Engineer: The target is cell division protein FtsJ from Paenibacillaceae: MINVYLDDLRPRPKGFKLARTVKQCLRLIKRNKVNILSLDYDLGFGSPSGFEVVAYMIRTRRFPKIIILHTANPFGRVRMYSALKQNKPEKVPLLVRPERIYLNFFN

The starting binder is a nanobody: EVQLVESGGGLVQPGRSLTLSCAASGFTVSTSLMGWYRQAPGKQRELVAAIRGGELHYADSVKGRFTISRDNAKNSIYLQMNSLRPEDTALYYCAAITPANLVKPYWGQGTQVTVSS

The two are predicted to dock like this:
């Protein structure tokens, strides 16, 4: 079981496999059992957003043990959180990081 | 029906200012996540600024130069753009996520801003 961190710029946390693009992230998800999946939304110019990974999980019903949204983009957070909250298994925790100001958009 | 109508774009010289306006209808801006995106030729759309309630967000590239604001009585948002640079040249879109559908962003048609000598 692996942990996956999707971000185009930031260094990966210890114990995580890094994905810089949606394509790389999906490759890791398809080939491995995933414990923690941590998603950014904005992945650079010309790149699909992290929402495409959310759409993949919902379409295929393949979910990690834990989902983290680590984006600072409020549109990305609202979209990804709302889609996942409505569609994820109840037993899969959904966490937002950083937790402060942007949690108020969903609650 | 939800509509977003942008205005205020144009051709300006570097260092000048513009104010963009977005008039919203079919929903209430004060209860929605509102923002401005821009798209330069050959590039992906990028978030410029957002407002929800009293909370504001800005892209690093525009902090200190751009200000988002909201007028609830006119059901509108604005983007004040100061110290404009050629790299601010883009089609600027108003965007909204309403309480009625939190996964669907609504987009305006965009207003062109061109910063050139």
């Amino acid at each position: 079981m692996i942990n996956v961190y999707l971000d185009d710029l930031r260094p990966r946390p210890k114990g995580f496999k890094l994905a810089r693009t949606v394509k790389q992230c999906l490759r890791l998800i398809k080939r491995n059992k995933v414990n923690i999946l941590s998603l950014d939304y904005d992945l650079g110019f010309g790149s699909p957003s992290g929402f495409e990974v959310v759409a993949y999980m919902i379409r295929t019903r393949r979910f990690p043990k834990i989902i983290i949204l680590h984006t600072a983009n409020p549109f990305g957070r609202v979209r990804m959180y709302s889609a996942l909250k409505q569609n994820k298994p109840e037993k899969v925790p959904l966490l937002v990081r950083p937790e402060r100001i942007y949690l108020n958009f969903f609650n | 029906e939800v509509q977003l109508v942008e205005s205020g774009g144009g051709l300006v010289q570097p260092g000048r200012s513009l104010t963009l306006s977005c008039a919203a209808s079919g929903f209430t801006v004060s209860t929605s996540l509102m923002g401005w995106y821009r798209q330069a030729p050959g590039k992906q759309r990028e978030l410029v600024a957002a407002i929800r309630g009293g909370e504001l967000h800005y892209a690093d590239s525009v902090k200190g130069r751009f200000t988002i604001s909201r007028d609830n009585a006119k059901n509108s948002i604005y983007l004040q753009m100061n110290s404009l640079r050629p790299e601010d040249t883009a089609l600027y879109y108003c965007a909204a996520i309403t309480p009625a559908n939190l996964v669907k962003p609504y987009w305006g048609q965009g207003t062109q801003v061109t910063v050139s000598s």

How does it sit?

Analyst: All structures and effects on binding here are computational predictions, not measurements. Numbering runs sequentially along each chain rather than following an antibody scheme.

The binder covers a hydrophobic helical patch formed by target Pro74, Phe75 and Val78. Binder Leu33, Tyr37, Leu47, Ala95 and Ile97 surround Phe75, while His57 rests on Pro74. In CDR3, Leu102 meets target Val78 and Ser82, Val103 touches Ala83 and hydrogen-bonds through its backbone to Arg79, and Pro105 lies against that arginine. Binder Gln44 and Arg52 reach target Phe45 and Phe105, respectively.

Engineer: Is Arg52Tyr expected to increase the binder's affinity?

Analyst: No; no real change is expected. Both side chains at this CDR2 position lie against target Phe105, and binder Leu102 trades target Val78 for Phe105. An aromatic ring seems to offer no more than arginine does, so the starting design remains the current lead.

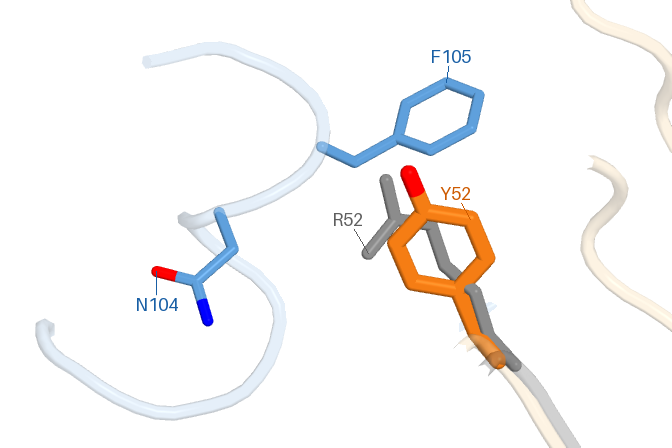
Arg52Tyr beside target Asn104 and Phe105, with the old side chain gray, the new one orange and target residues blue. These views use one predicted model apiece and draw its polar contacts as dashes; the discussion ignores those that don't recur across predictions.

Engineer: I only have budget for mutants that improve binding. Does Glu55Arg qualify?

Analyst: It qualifies; predicted binding goes up. In CDR2, Glu55 only grazes target Ile101, Asn104 and Phe105. Arginine contacts Asn104 and Asn107 and hydrogen-bonds to their backbones. Those bonds may help, as may simply removing the acid. This mutant becomes the current lead.

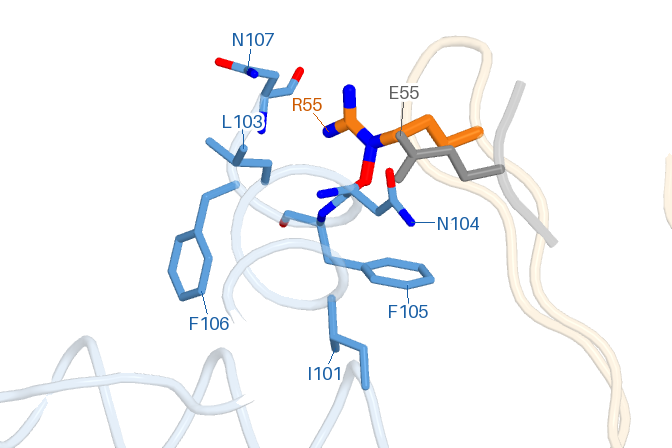
Glu55Arg with target Asn104, Phe105 and Asn107.

Engineer: How does His57Met change affinity?

Analyst: It probably lowers it sharply. His57 in CDR2 sits against target Pro74 and Phe105, whereas the mutant cannot be placed reliably, leaving its contacts unknown. A flexible chain may be a poor replacement for the flat ring. His57 stays.

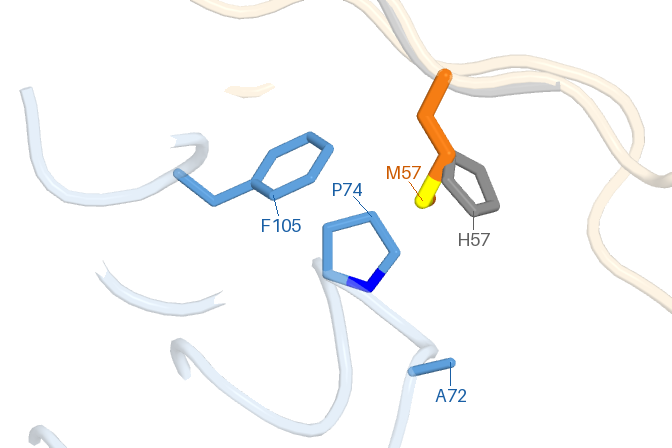
His57Met laid onto the earlier pose, near target Ala72, Pro74 and Phe105.

Engineer: Does Arg55Ala with Ala95Leu gain or lose affinity compared with the current lead?

Analyst: It gains predicted affinity. Ala55 gives up arginine's hydrogen bonds but fits against target Asn104 and Phe105, while Leu95 in CDR3 touches Phe75 as alanine did. Binder Leu33 and Arg52 also pick up target Phe105. Closer nonpolar packing may explain the gain, but neither substitution can be credited alone. Both carry forward.

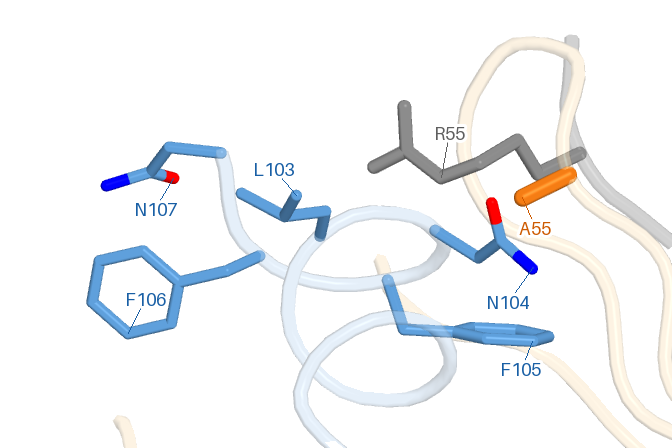
Arg55Ala beside target Asn104, Phe105 and Asn107.

Engineer: Tighter or looser binding after Leu95Asn?

Analyst: Looser, by prediction. Asparagine still meets target Phe75, and binder Arg52 adds target Phe106. The likely cost is burying a polar amide against an aromatic ring without a hydrogen-bond partner. Leu95 stays.

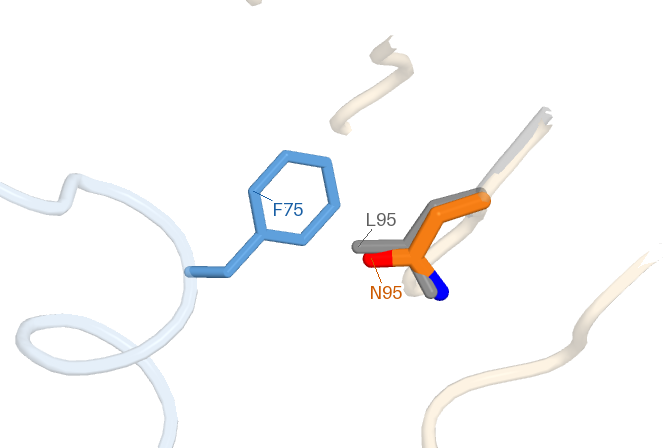
Leu95Asn next to target Phe75.

Engineer: Does Val103Ala reduce how well the binder holds on?

Analyst: Yes, the modelled hold is reduced. The backbone bond to target Arg79 survives, but valine's packing against Arg79, Ser82 and Ala83 disappears, and binder Tyr37 loses target Phe75. Alanine seems too short to cover this stretch of helix, so Val103 is kept.

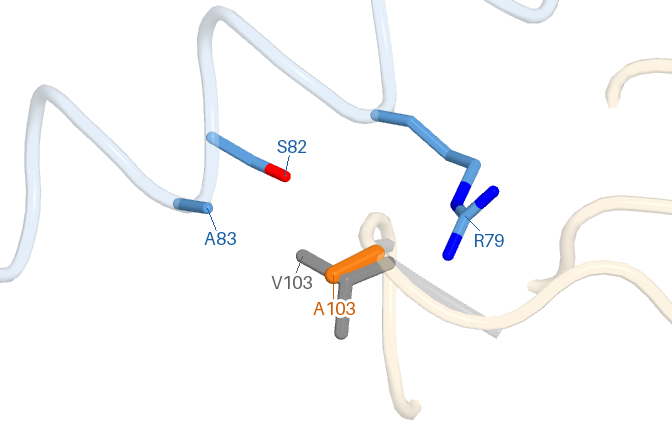
Val103Ala with target Arg79, Ser82 and Ala83.

Engineer: Is Leu95Val expected to increase affinity?

Analyst: No; it is expected to stay about level. Both residues contact target Phe75, suggesting that a smaller nonpolar side chain suffices. The current lead keeps leucine.

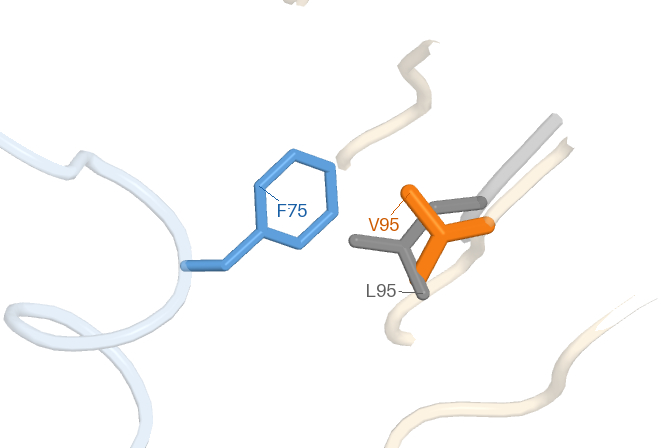
Leu95Val next to target Phe75.

Engineer: Does Leu33Trp with Leu95Tyr earn a place in my budget?

Analyst: It doesn't; predicted binding falls steeply. Leu33 in CDR1 touches target Pro74, Phe75, Val78 and Phe105, and Leu95 shares Phe75. The mutant has no dependable bound arrangement. Two large rings may overcrowd the patch, though their effects cannot be separated. Neither is kept.

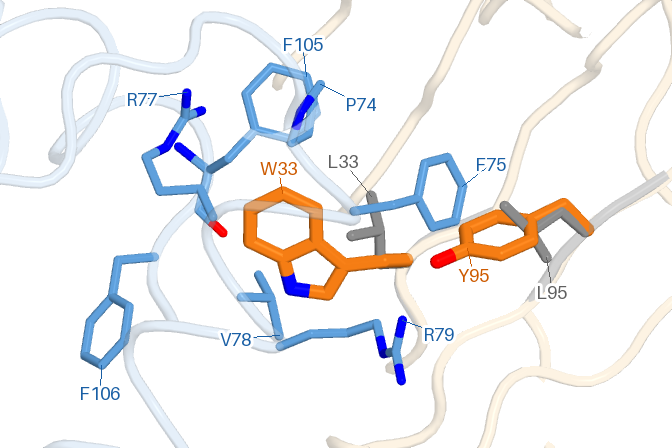
Leu33Trp and Leu95Tyr laid onto the earlier pose, around target Pro74, Phe75, Val78 and Phe105.

Engineer: How does Pro105Ile change affinity?

Analyst: It probably raises it. This CDR3 residue lies against target Arg79 before and after, while binder Tyr37 loses target Phe75 and binder Ile97 loses a contact with Arg79. The contacts don't explain the gain, although isoleucine might fit arginine's aliphatic stem better or free the backbone. This is now the current lead.

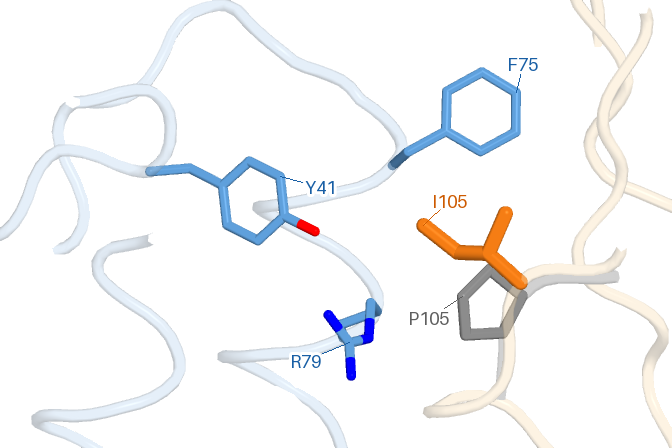
Pro105Ile with target Tyr41, Phe75 and Arg79.

Engineer: Does Met34Leu with Leu102Met gain or lose affinity?

Analyst: Neither; computed affinity is conserved. Position 34 in CDR1 hardly reaches target Phe75 either way. Met102 keeps target Val78 but drops Ser82, and binder Val103 loses its packing against Arg79. These changes appear tolerated together, but the pair is not carried forward.

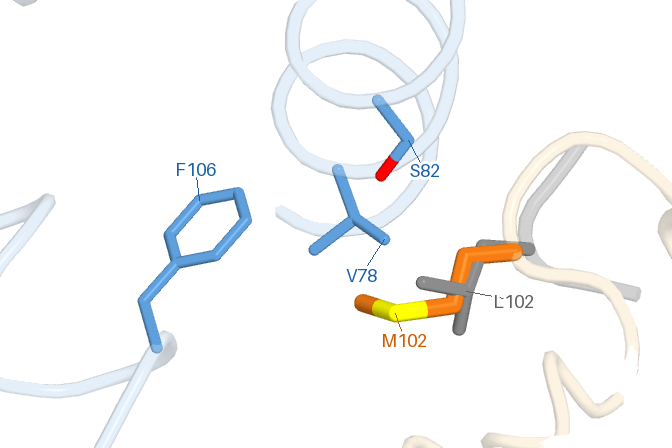
Leu102Met with target Val78, Ser82 and Phe106.

Engineer: Tighter or looser after His57Gln with Leu102Lys?

Analyst: Much looser, as modelled. In the current lead, His57 contacts target Ala72, Pro74 and Phe105, and Leu102 contacts Val78 and Ser82. No trustworthy placement emerges for the mutant. Losing the ring, putting a charge beside Val78, or both could be responsible. Both substitutions are dropped.

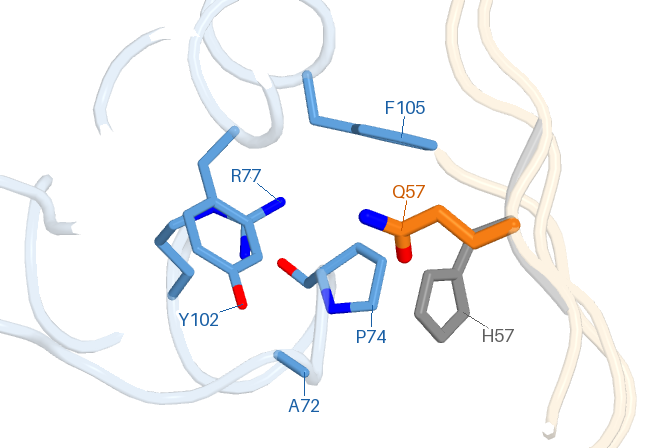
His57Gln laid onto the earlier pose, near target Ala72, Pro74 and Phe105.

Engineer: Does Leu95Ala reduce the binder's hold?

Analyst: No, the predicted hold becomes firmer. Alanine still touches target Phe75, and binder Tyr37 and Ile105 now reach that ring too. The smaller side chain plausibly lets its neighbours close in. The current lead therefore returns to the original Ala95, now alongside Ala55 and Ile105.

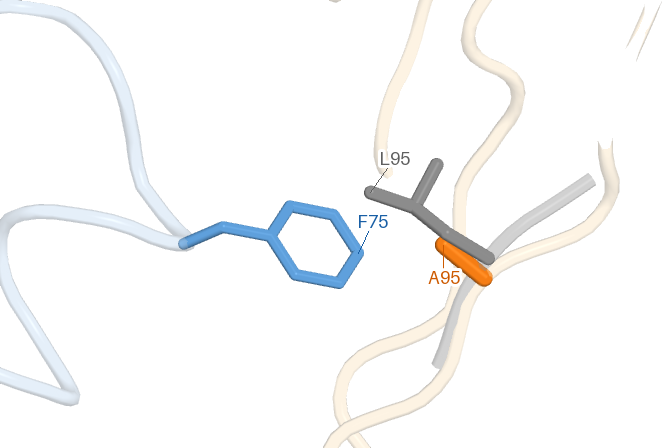
Leu95Ala next to target Phe75.

Engineer: Is Val103Glu expected to increase affinity?

Analyst: No; a large decrease is expected. Glutamate retains the backbone bond to target Arg79 and the contact with Ala83, so the contacts don't account for it. Partly burying a negative charge may be costly, even near an arginine. Val103 stays.

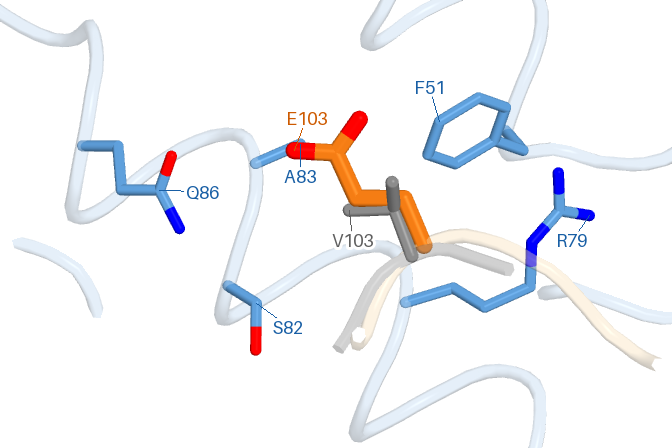
Val103Glu with target Phe51, Arg79 and Ala83.

Engineer: Does Val103Gln qualify for the budget?

Analyst: It doesn't; predicted binding is flat. Glutamine keeps the same contacts and adds a hydrogen bond to target Gln86, while binder Gln44 loses one to the backbone of target Gly44. Since glutamine is about glutamate's size, this points to charge as glutamate's problem. The current lead is unchanged.

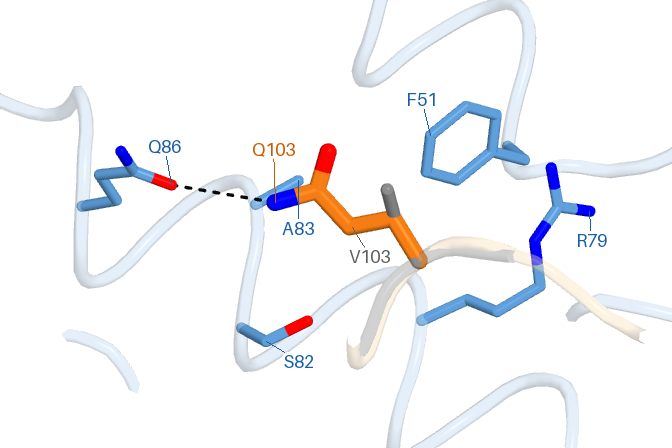
Val103Gln with target Arg79, Ala83 and Gln86.

Engineer: How does Ile97Met change affinity?

Analyst: It probably lowers it greatly. Methionine at this CDR3 position keeps target Phe75 and Val78 and adds Arg79, while binder Leu102 loses target Ser82. That hardly explains so large a drop; perhaps isoleucine's compact, branched shape fits better than a flexible chain. Ile97 is retained.

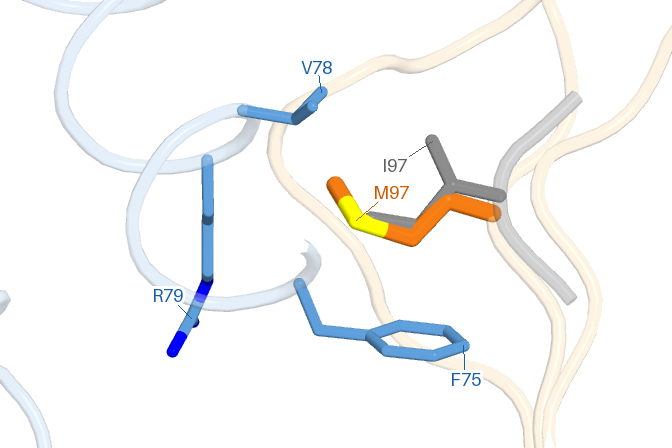
Ile97Met with target Phe75, Val78 and Arg79.

Engineer: Does Leu56Tyr gain or lose affinity?

Analyst: Neither; modelled affinity is about the same. Both residues at this CDR2 position only skim target Phe105, so the ring probably has little to engage. Leu56 stays.

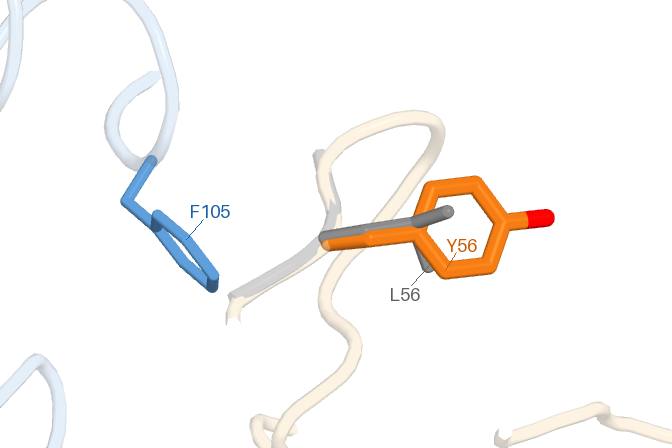
Leu56Tyr near target Phe105.

Engineer: Which design comes out best overall?

Analyst: The one carrying Glu55Ala and Pro105Ile relative to the start: EVQLVESGGGLVQPGRSLTLSCAASGFTVSTSLMGWYRQAPGKQRELVAAIRGGALHYADSVKGRFTISRDNAKNSIYLQMNSLRPEDTALYYCAAITPANLVKIYWGQGTQVTVSS

Its predicted binding is far better than the starting design's, and its interface is modelled with confidence.

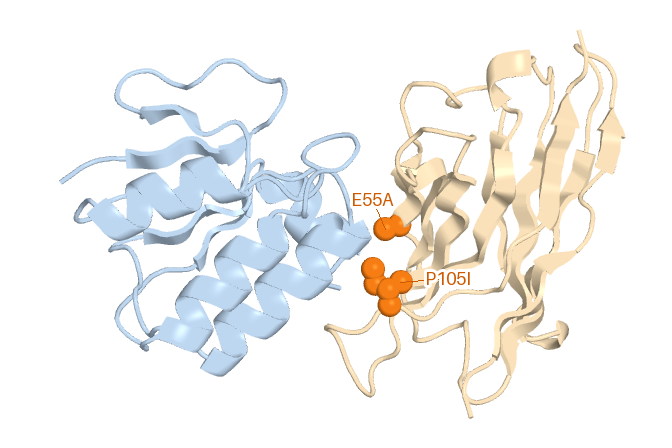
The final complex, with the target pale blue, the binder pale orange and side chains that differ from the start as orange spheres.

Engineer: What does this target want from a binder?

Analyst: The predictions favor a snug, largely nonpolar enclosure for target Phe75, built from binder Leu33, Tyr37, Leu47, Ala95, Ile97 and Ile105. They prefer branched isoleucine at 97 and 105 and, with Ile105 present, small alanine at 95. Near target Pro74 and Phe105, they favor histidine at binder 57 and a replacement for the acid at 55, where alanine serves. Binder 103 should keep its backbone bond to target Arg79 and carry an uncharged side chain larger than alanine, such as valine or glutamine.

They argue against asparagine at 95, glutamate at 103, methionine at 57 or 97, paired bulky aromatics at 33 and 95, and Gln57 combined with Lys102. Tyrosine at 52 or 56 brings no predicted benefit.